Scientist: A tryptophan sits among arginines on the helical face of our target, bacterial holo-[acyl-carrier-protein] synthase. The binder is a nanobody, numbered sequentially along its chain.

Target: MITGIGVDIIQLRRIKNAIERWQERFISRVYTQGEINYCRRQKMEFIHFAARFAAKEATMKALGRRVGWENIEIINDERGKPSIKLSDGVRGVAMEQQAEKIFLSLSHDGAYAIAQVVTTK

Starting binder: QVQLVETGGGLVQTGGSLRLSCKASGRTISDLVMGWFRQAPGKERDFVAKISSSGGSTTYADSVKGRFTISRDNASNMVYLLMNNLKPEDTAVYYCAAAGLEEDPDGELVLYLYWGQGTQVTVSS

The predicted pose of the binder on its target:
């Protein structure tokens, strides 16, 4: 049973400009070290940073609760498939929202990245 | 990068008024959404008000609507919070905050990247 839906779309330029303007202050506020390492290995790193930002926003919308961007980590498997990992401190919020499973889809086109999140029992 | 310093806090009686000021230094804040937050003892930090980069759009917490006014002066890199008809429940440390992303007119969620150290407001009964 679906318990939450969230979607977020973001201009790549907004994320690129924030990273260039604020550098590590912005990056460390939003992304985990694992995410930073993954994004910086990619040819078009700003797409991956922007997609992750959108995924974190979409997750908070699906949960109906703000939990901090760094507490929502996007993890890629060896084939590059993304999924969401919540920090231990945020799992209580997910349980309150009956979000036992969290599904993620990412896409980008032109100047935008989009993320959709569905939560289920 | 951006340093935010709040001033104007103090002790005031119920029904009184205060005007808080937030001076930004290091970089201009004229293109950023700015906000005021407050934290009462033993409670989490609560949203008070936010203002668009141009000053044309403002949003307030329900508990302060009609009593508080947020404003800005981009030429002097300042943000203000005028607090009228103060109540004991308004007692808190008040923080100024600056957004870390370019303004999204349709976005409701704001990532506040920079915070001031806060100024104490105490409302006596």
């Amino acid at each position: 049973m679906i318990t939450g839906i969230g979607v977020d779309i973001i201009q790549l330029r907004r994320i690129k400009n924030a990273i260039e303007r604020w550098q590590e202050r912005f990056i460390s506020r939003v992304y985990t070290q694992g995410e930073i390492n993954y994004c910086r290995r990619q040819k078009m790193e700003f797409i991956h940073f922007a997609a992750r930002f959108a995924a974190k926003e979409a997750t908070m919308k699906a949960l109906g609760r703000r939990v901090g961007w760094e507490n929502i980590e996007i993890i890629n498997d060896e084939r590059g498939k993304p999924s969401i990992k919540l920090s231990d401190g945020v799992r209580g919020v997910a349980m309150e929202q009956q979000a036992e499973k969290i599904f993620l889809s990412l896409s980008h086109d032109g100047a935008y990245a989009i993320a959709q999140v569905v939560t289920t029992k | 990068q951006v340093q935010l310093v709040e001033t104007g806090g103090g002790l005031v009686q119920t029904g009184g008024s205060l005007r808080l000021s937030c001076k930004a230094s290091g970089r201009t804040i004229s293109d950023l959404v700015m906000g005021w937050f407050r934290q009462a003892p033993g409670k989490e930090r609560d949203f008070v008000a936010k203002i668009s980069s141009s000053g044309g759009s403002t949003t307030y917490a329900d508990s302060v609507k009609g009593r508080f006014t947020i404003s800005r002066d981009n030429a002097s890199n300042m943000v203000y919070l005028l607090m009228n008809n103060l109540k004991p429940e308004d007692t808190a440390v008040y923080y100024c905050a600056a957004a870390g992303l370019e303004e999204d007119p349709d976005g409701e969620l704001v990532l506040y990247l920079y915070w001031g150290q806060g100024t104490q407001v105490t409302v006596s009964s």

Colleague: That tryptophan is the target's W22, and the binder meets it and its neighbors mainly through CDR3. Every structure and binding outcome here is computed, not measured. Each trial changes the parent, the best design so far.

Scientist: The binder's Y112 only grazes the target's R29. Does Y112L do anything to binding?

Colleague: Yes, it greatly weakens predicted binding, and no reliable pose emerges. So light a contact can't explain that; perhaps the tyrosine supports CDR3's shape.

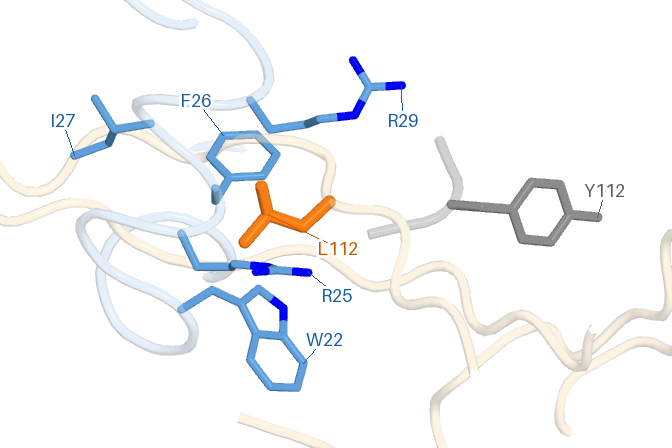
Y112L overlaid on the parent's pose near W22, R25, F26 and R29, with the old side chain gray, the new one orange and target residues blue. Here and below, any dashes link polar atoms that lie close in one sampled model; some don't hold up in repeat predictions, and the text doesn't count them.

Scientist: D104 rests against the target's R14 and forms a salt bridge with it. Is D104S an upgrade or a downgrade?

Colleague: A predicted upgrade, so it becomes the parent. Serine just brushes R14. The bridge appears dispensable, though the contacts don't explain the gain.

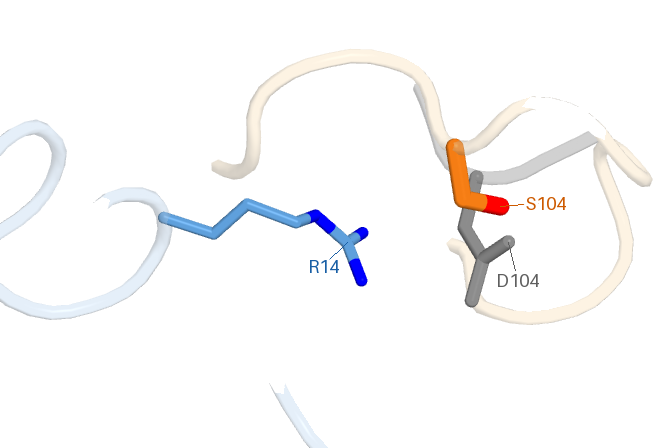
D104S beside the target's R14.

Scientist: Back to Y112, at the edge of R29. Which way does affinity move with Y112F?

Colleague: Downward, in the prediction. Phenylalanine makes no lasting target contact. It costs less than leucine did earlier, suggesting that both ring and hydroxyl matter.

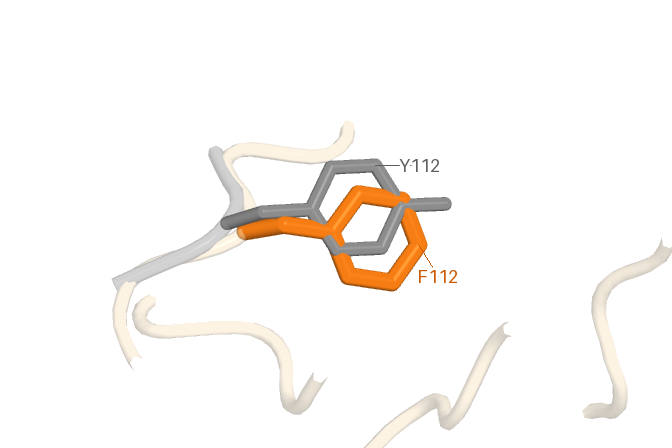
Y112F, with no target residue near enough to draw.

Scientist: Y114, in CDR3, lies against the target's W22 and R25. What's the outcome of Y114F?

Colleague: A predicted improvement, and we keep it. Phenylalanine touches the same pair. The ring probably does the work, with no need to accommodate a polar hydroxyl.

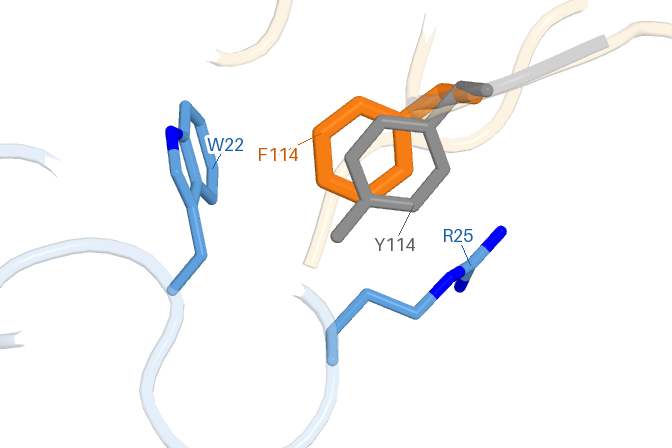
Y114F with the target's W22 and R25.

Scientist: E102 hydrogen-bonds to the target's N17 and has a backbone bond with R14. Will the target be bound less tightly after E102D?

Colleague: No, about equally tightly in the model, so the parent stays. Aspartate keeps both bonds and forms a salt bridge with the target's R13. Either acid seems to suit this basic patch.

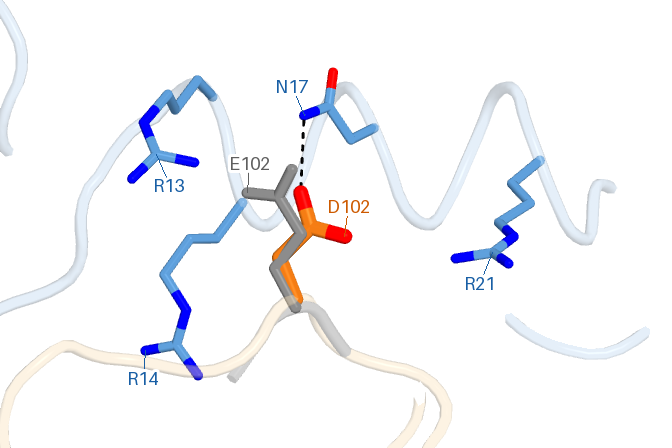
E102D among the target's R13, R14, N17 and R21.

Scientist: CDR1's R27 touches W22 but lies near the target's like-charged R21, while S104 skims R14. Does R27N/S104E affect binding?

Colleague: Yes, it strengthens predicted binding, and both changes carry forward. N27 hydrogen-bonds to R21 and still touches W22; E104 leans on R14 and forms a salt bridge. Less repulsion or a longer acid might help, but this trial can't separate them.

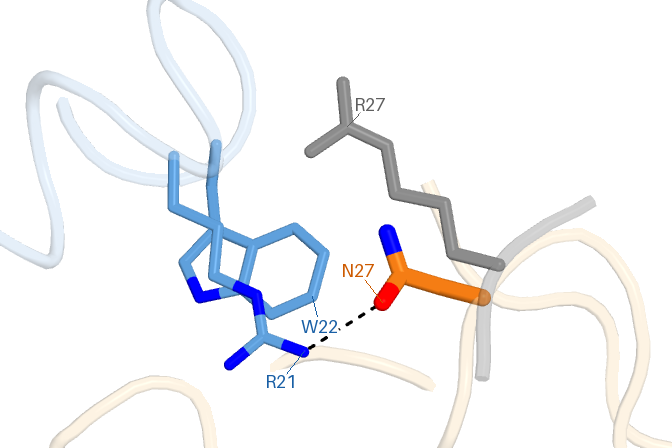
R27N with the target's R21 and W22.

Scientist: Y112 grazes R29, and F114 lies on W22 and R25. Is Y112I/F114H an upgrade or a downgrade?

Colleague: A large predicted downgrade, with a different pose. I112 makes a backbone-to-backbone hydrogen bond with the target's E100, while H114 has no consistent contact. Either change could have unsettled the loop.

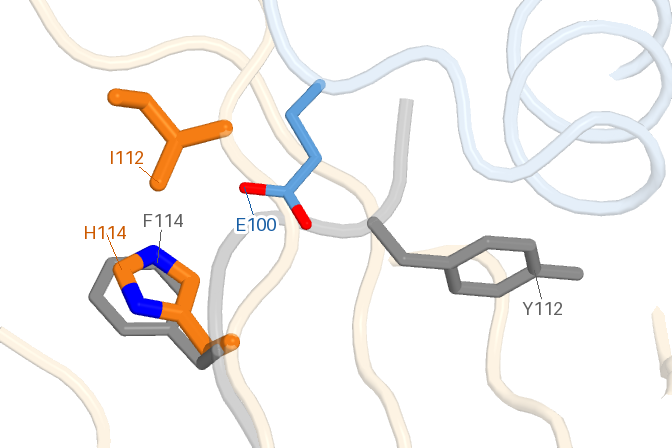
Y112I/F114H near the target's E100, with the parent overlaid on the variant's pose.

Scientist: L109, in CDR3, rests on the target's E57. Where does affinity go with L109V?

Colleague: Upward, by prediction, giving a new parent. Valine has no stable contact itself, but the binder's V110 now meets the target's F53 and E57, and L111 trades F53 for F26. The smaller side chain may let its neighbors settle better.

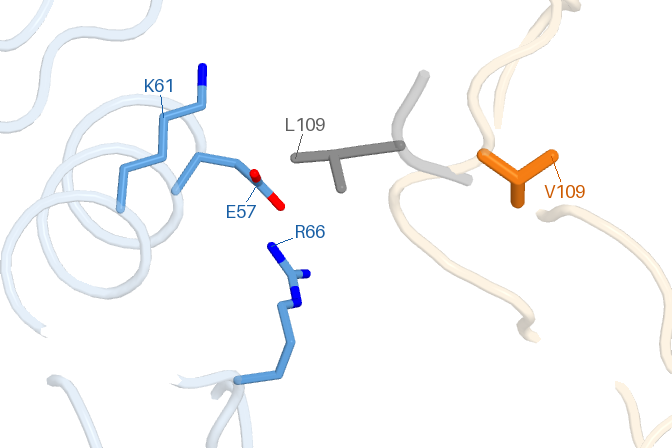
L109V near the target's E57, K61 and R66.

Scientist: F114 still sits against W22 and R25. What comes of F114D?

Colleague: A large reduction in predicted binding. Aspartate touches W22 and forms a salt bridge with R25, and the binder's L32 and V110 gain contacts. But Q1 and V2 lose W22, and N27 loses its bond to R21. Charge pairing apparently can't replace the ring's broad surface.

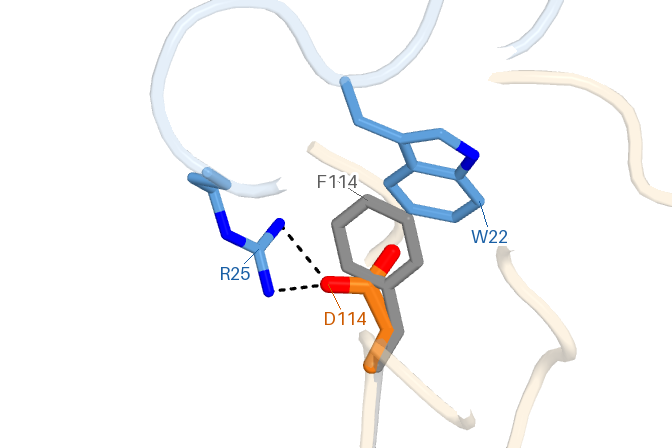
F114D with the target's W22 and R25, with the parent overlaid on the variant's pose.

Scientist: N27 hydrogen-bonds to R21 and touches W22. Does N27R loosen binding?

Colleague: No, predicted binding is about the same, and we keep asparagine. Arginine again lies near R21's positive charge, and the binder's T28 loses a backbone bond to R21. That tolerance hints that S104E drove the earlier paired gain, although the parent has since changed.

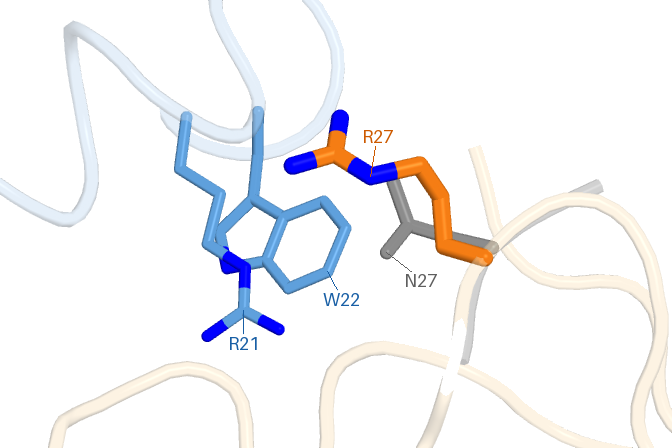
N27R with the target's R21 and W22.

Scientist: Alongside N27's contacts with R21 and W22, the parent's E102 engages R13, R14 and N17. Does N27D/E102Y make a difference?

Colleague: Yes, it sharply weakens predicted binding. D27 forms a salt bridge with R21, but Y102 only brushes R14, and V110 loses E57. I suspect the lost polar network at 102, though neither change is tried alone.

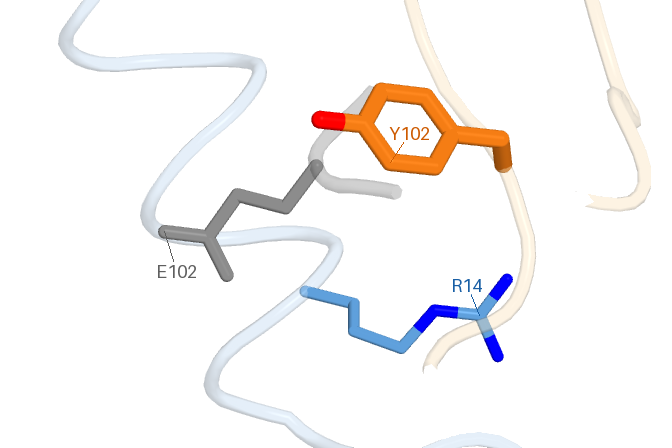
E102Y near the target's R14, with the parent overlaid on the variant's pose.

Scientist: CDR3's L113 nestles among the target's W22, R25, F26 and R29, with a backbone hydrogen bond to R25. Is L113E a step up or down?

Colleague: A long step down in the prediction, with no dependable pose. Despite the arginines, this pocket is probably lined by aromatic rings and nonpolar side-chain stems, where burying a charge is costly.

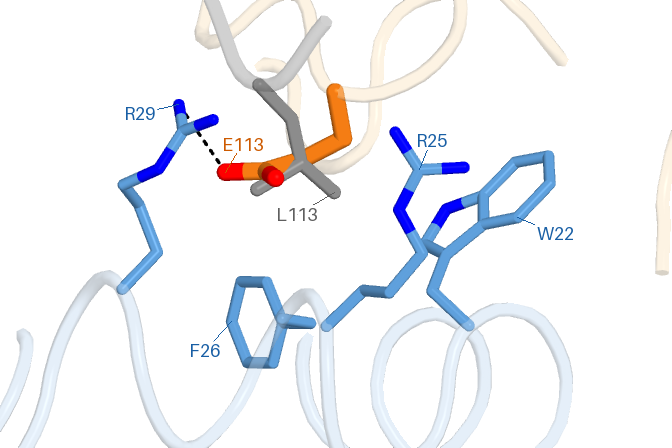
L113E with the target's W22, R25, F26 and R29.

Scientist: With leucine in that same pocket, which way does L113F move affinity?

Colleague: Steeply downward, as modelled. Phenylalanine touches the same residues, but the backbone bond to R25 disappears and L111 loses R29. The bulkier ring likely pushes the loop out of place.

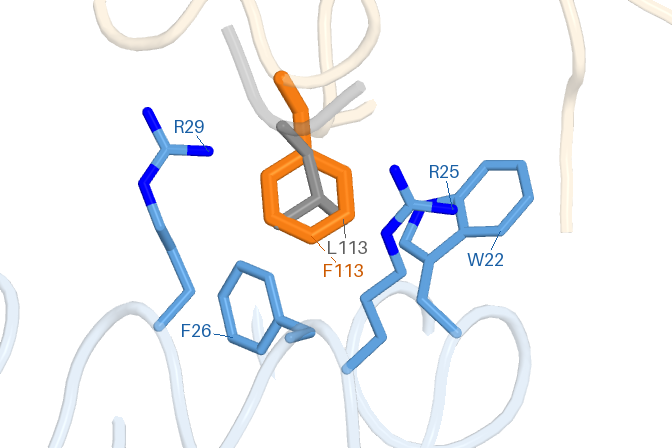
L113F with the target's W22, R25, F26 and R29.

Scientist: L113 fills that pocket, and F114 covers W22 and R25. What's the outcome of L113M/F114D?

Colleague: A large predicted reduction. Methionine keeps leucine's contacts except R29, and D114 forms a hydrogen bond with W22 and a salt bridge with R25. The contacts from Q1 and V2 to W22 and from N27 to R21 vanish again. F114D alone is very damaging, so methionine's effect is unclear.

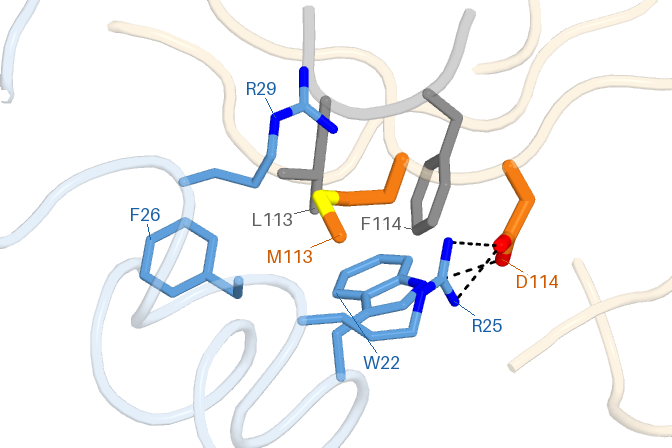
L113M/F114D with the target's W22, R25, F26 and R29.

Scientist: Y112 skims R29, next to L113 in its pocket. Is the target held less tightly after Y112D/L113M?

Colleague: Yes, far less tightly by prediction, and no trustworthy pose appears. Losing tyrosine would fit the other results at 112, but methionine may contribute.

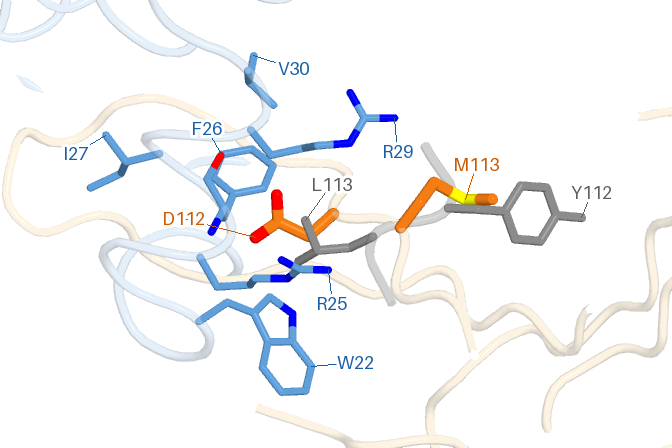
Y112D/L113M overlaid on the parent's pose near the target's W22, R25, F26 and R29.

Scientist: Which design comes out best?

Colleague: The one carrying R27N/D104E/L109V/Y114F relative to the start. It is predicted to bind far better, with a confidently modelled interface.

Final binder: QVQLVETGGGLVQTGGSLRLSCKASGNTISDLVMGWFRQAPGKERDFVAKISSSGGSTTYADSVKGRFTISRDNASNMVYLLMNNLKPEDTAVYYCAAAGLEEEPDGEVVLYLFWGQGTQVTVSS

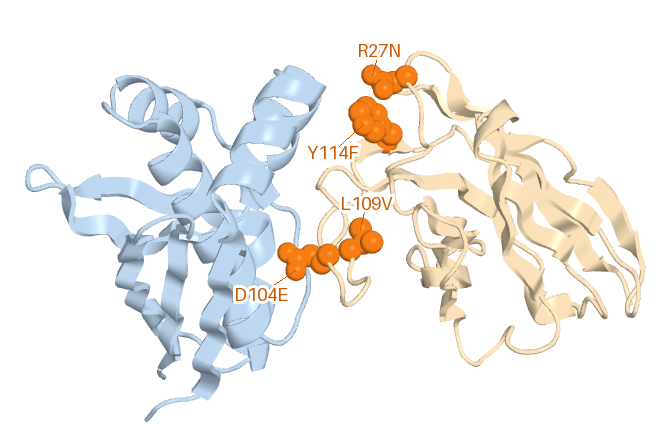
The whole final complex, with the target pale blue, the binder pale orange and side chains that differ from the start as orange spheres.

Scientist: So what does this target want from a binder?

Colleague: The predictions favor nonpolar cover around its W22, F26 and F53: leucine at binder position 113 and phenylalanine at 114, supported by L101, V110 and L111. They favor tyrosine at 112, though it hardly touches the target, and valine over leucine at 109.

Facing the target's R13, R14 and N17, either acid serves at 102. The best design has glutamate at 104, although serine beats aspartate there. Position 27 accepts asparagine or arginine.

Avoid replacing Y112, putting a bulky ring at 113, or placing acids at 113 or 114 just because arginines are nearby. In these models, a new salt bridge doesn't make up for lost packing around W22.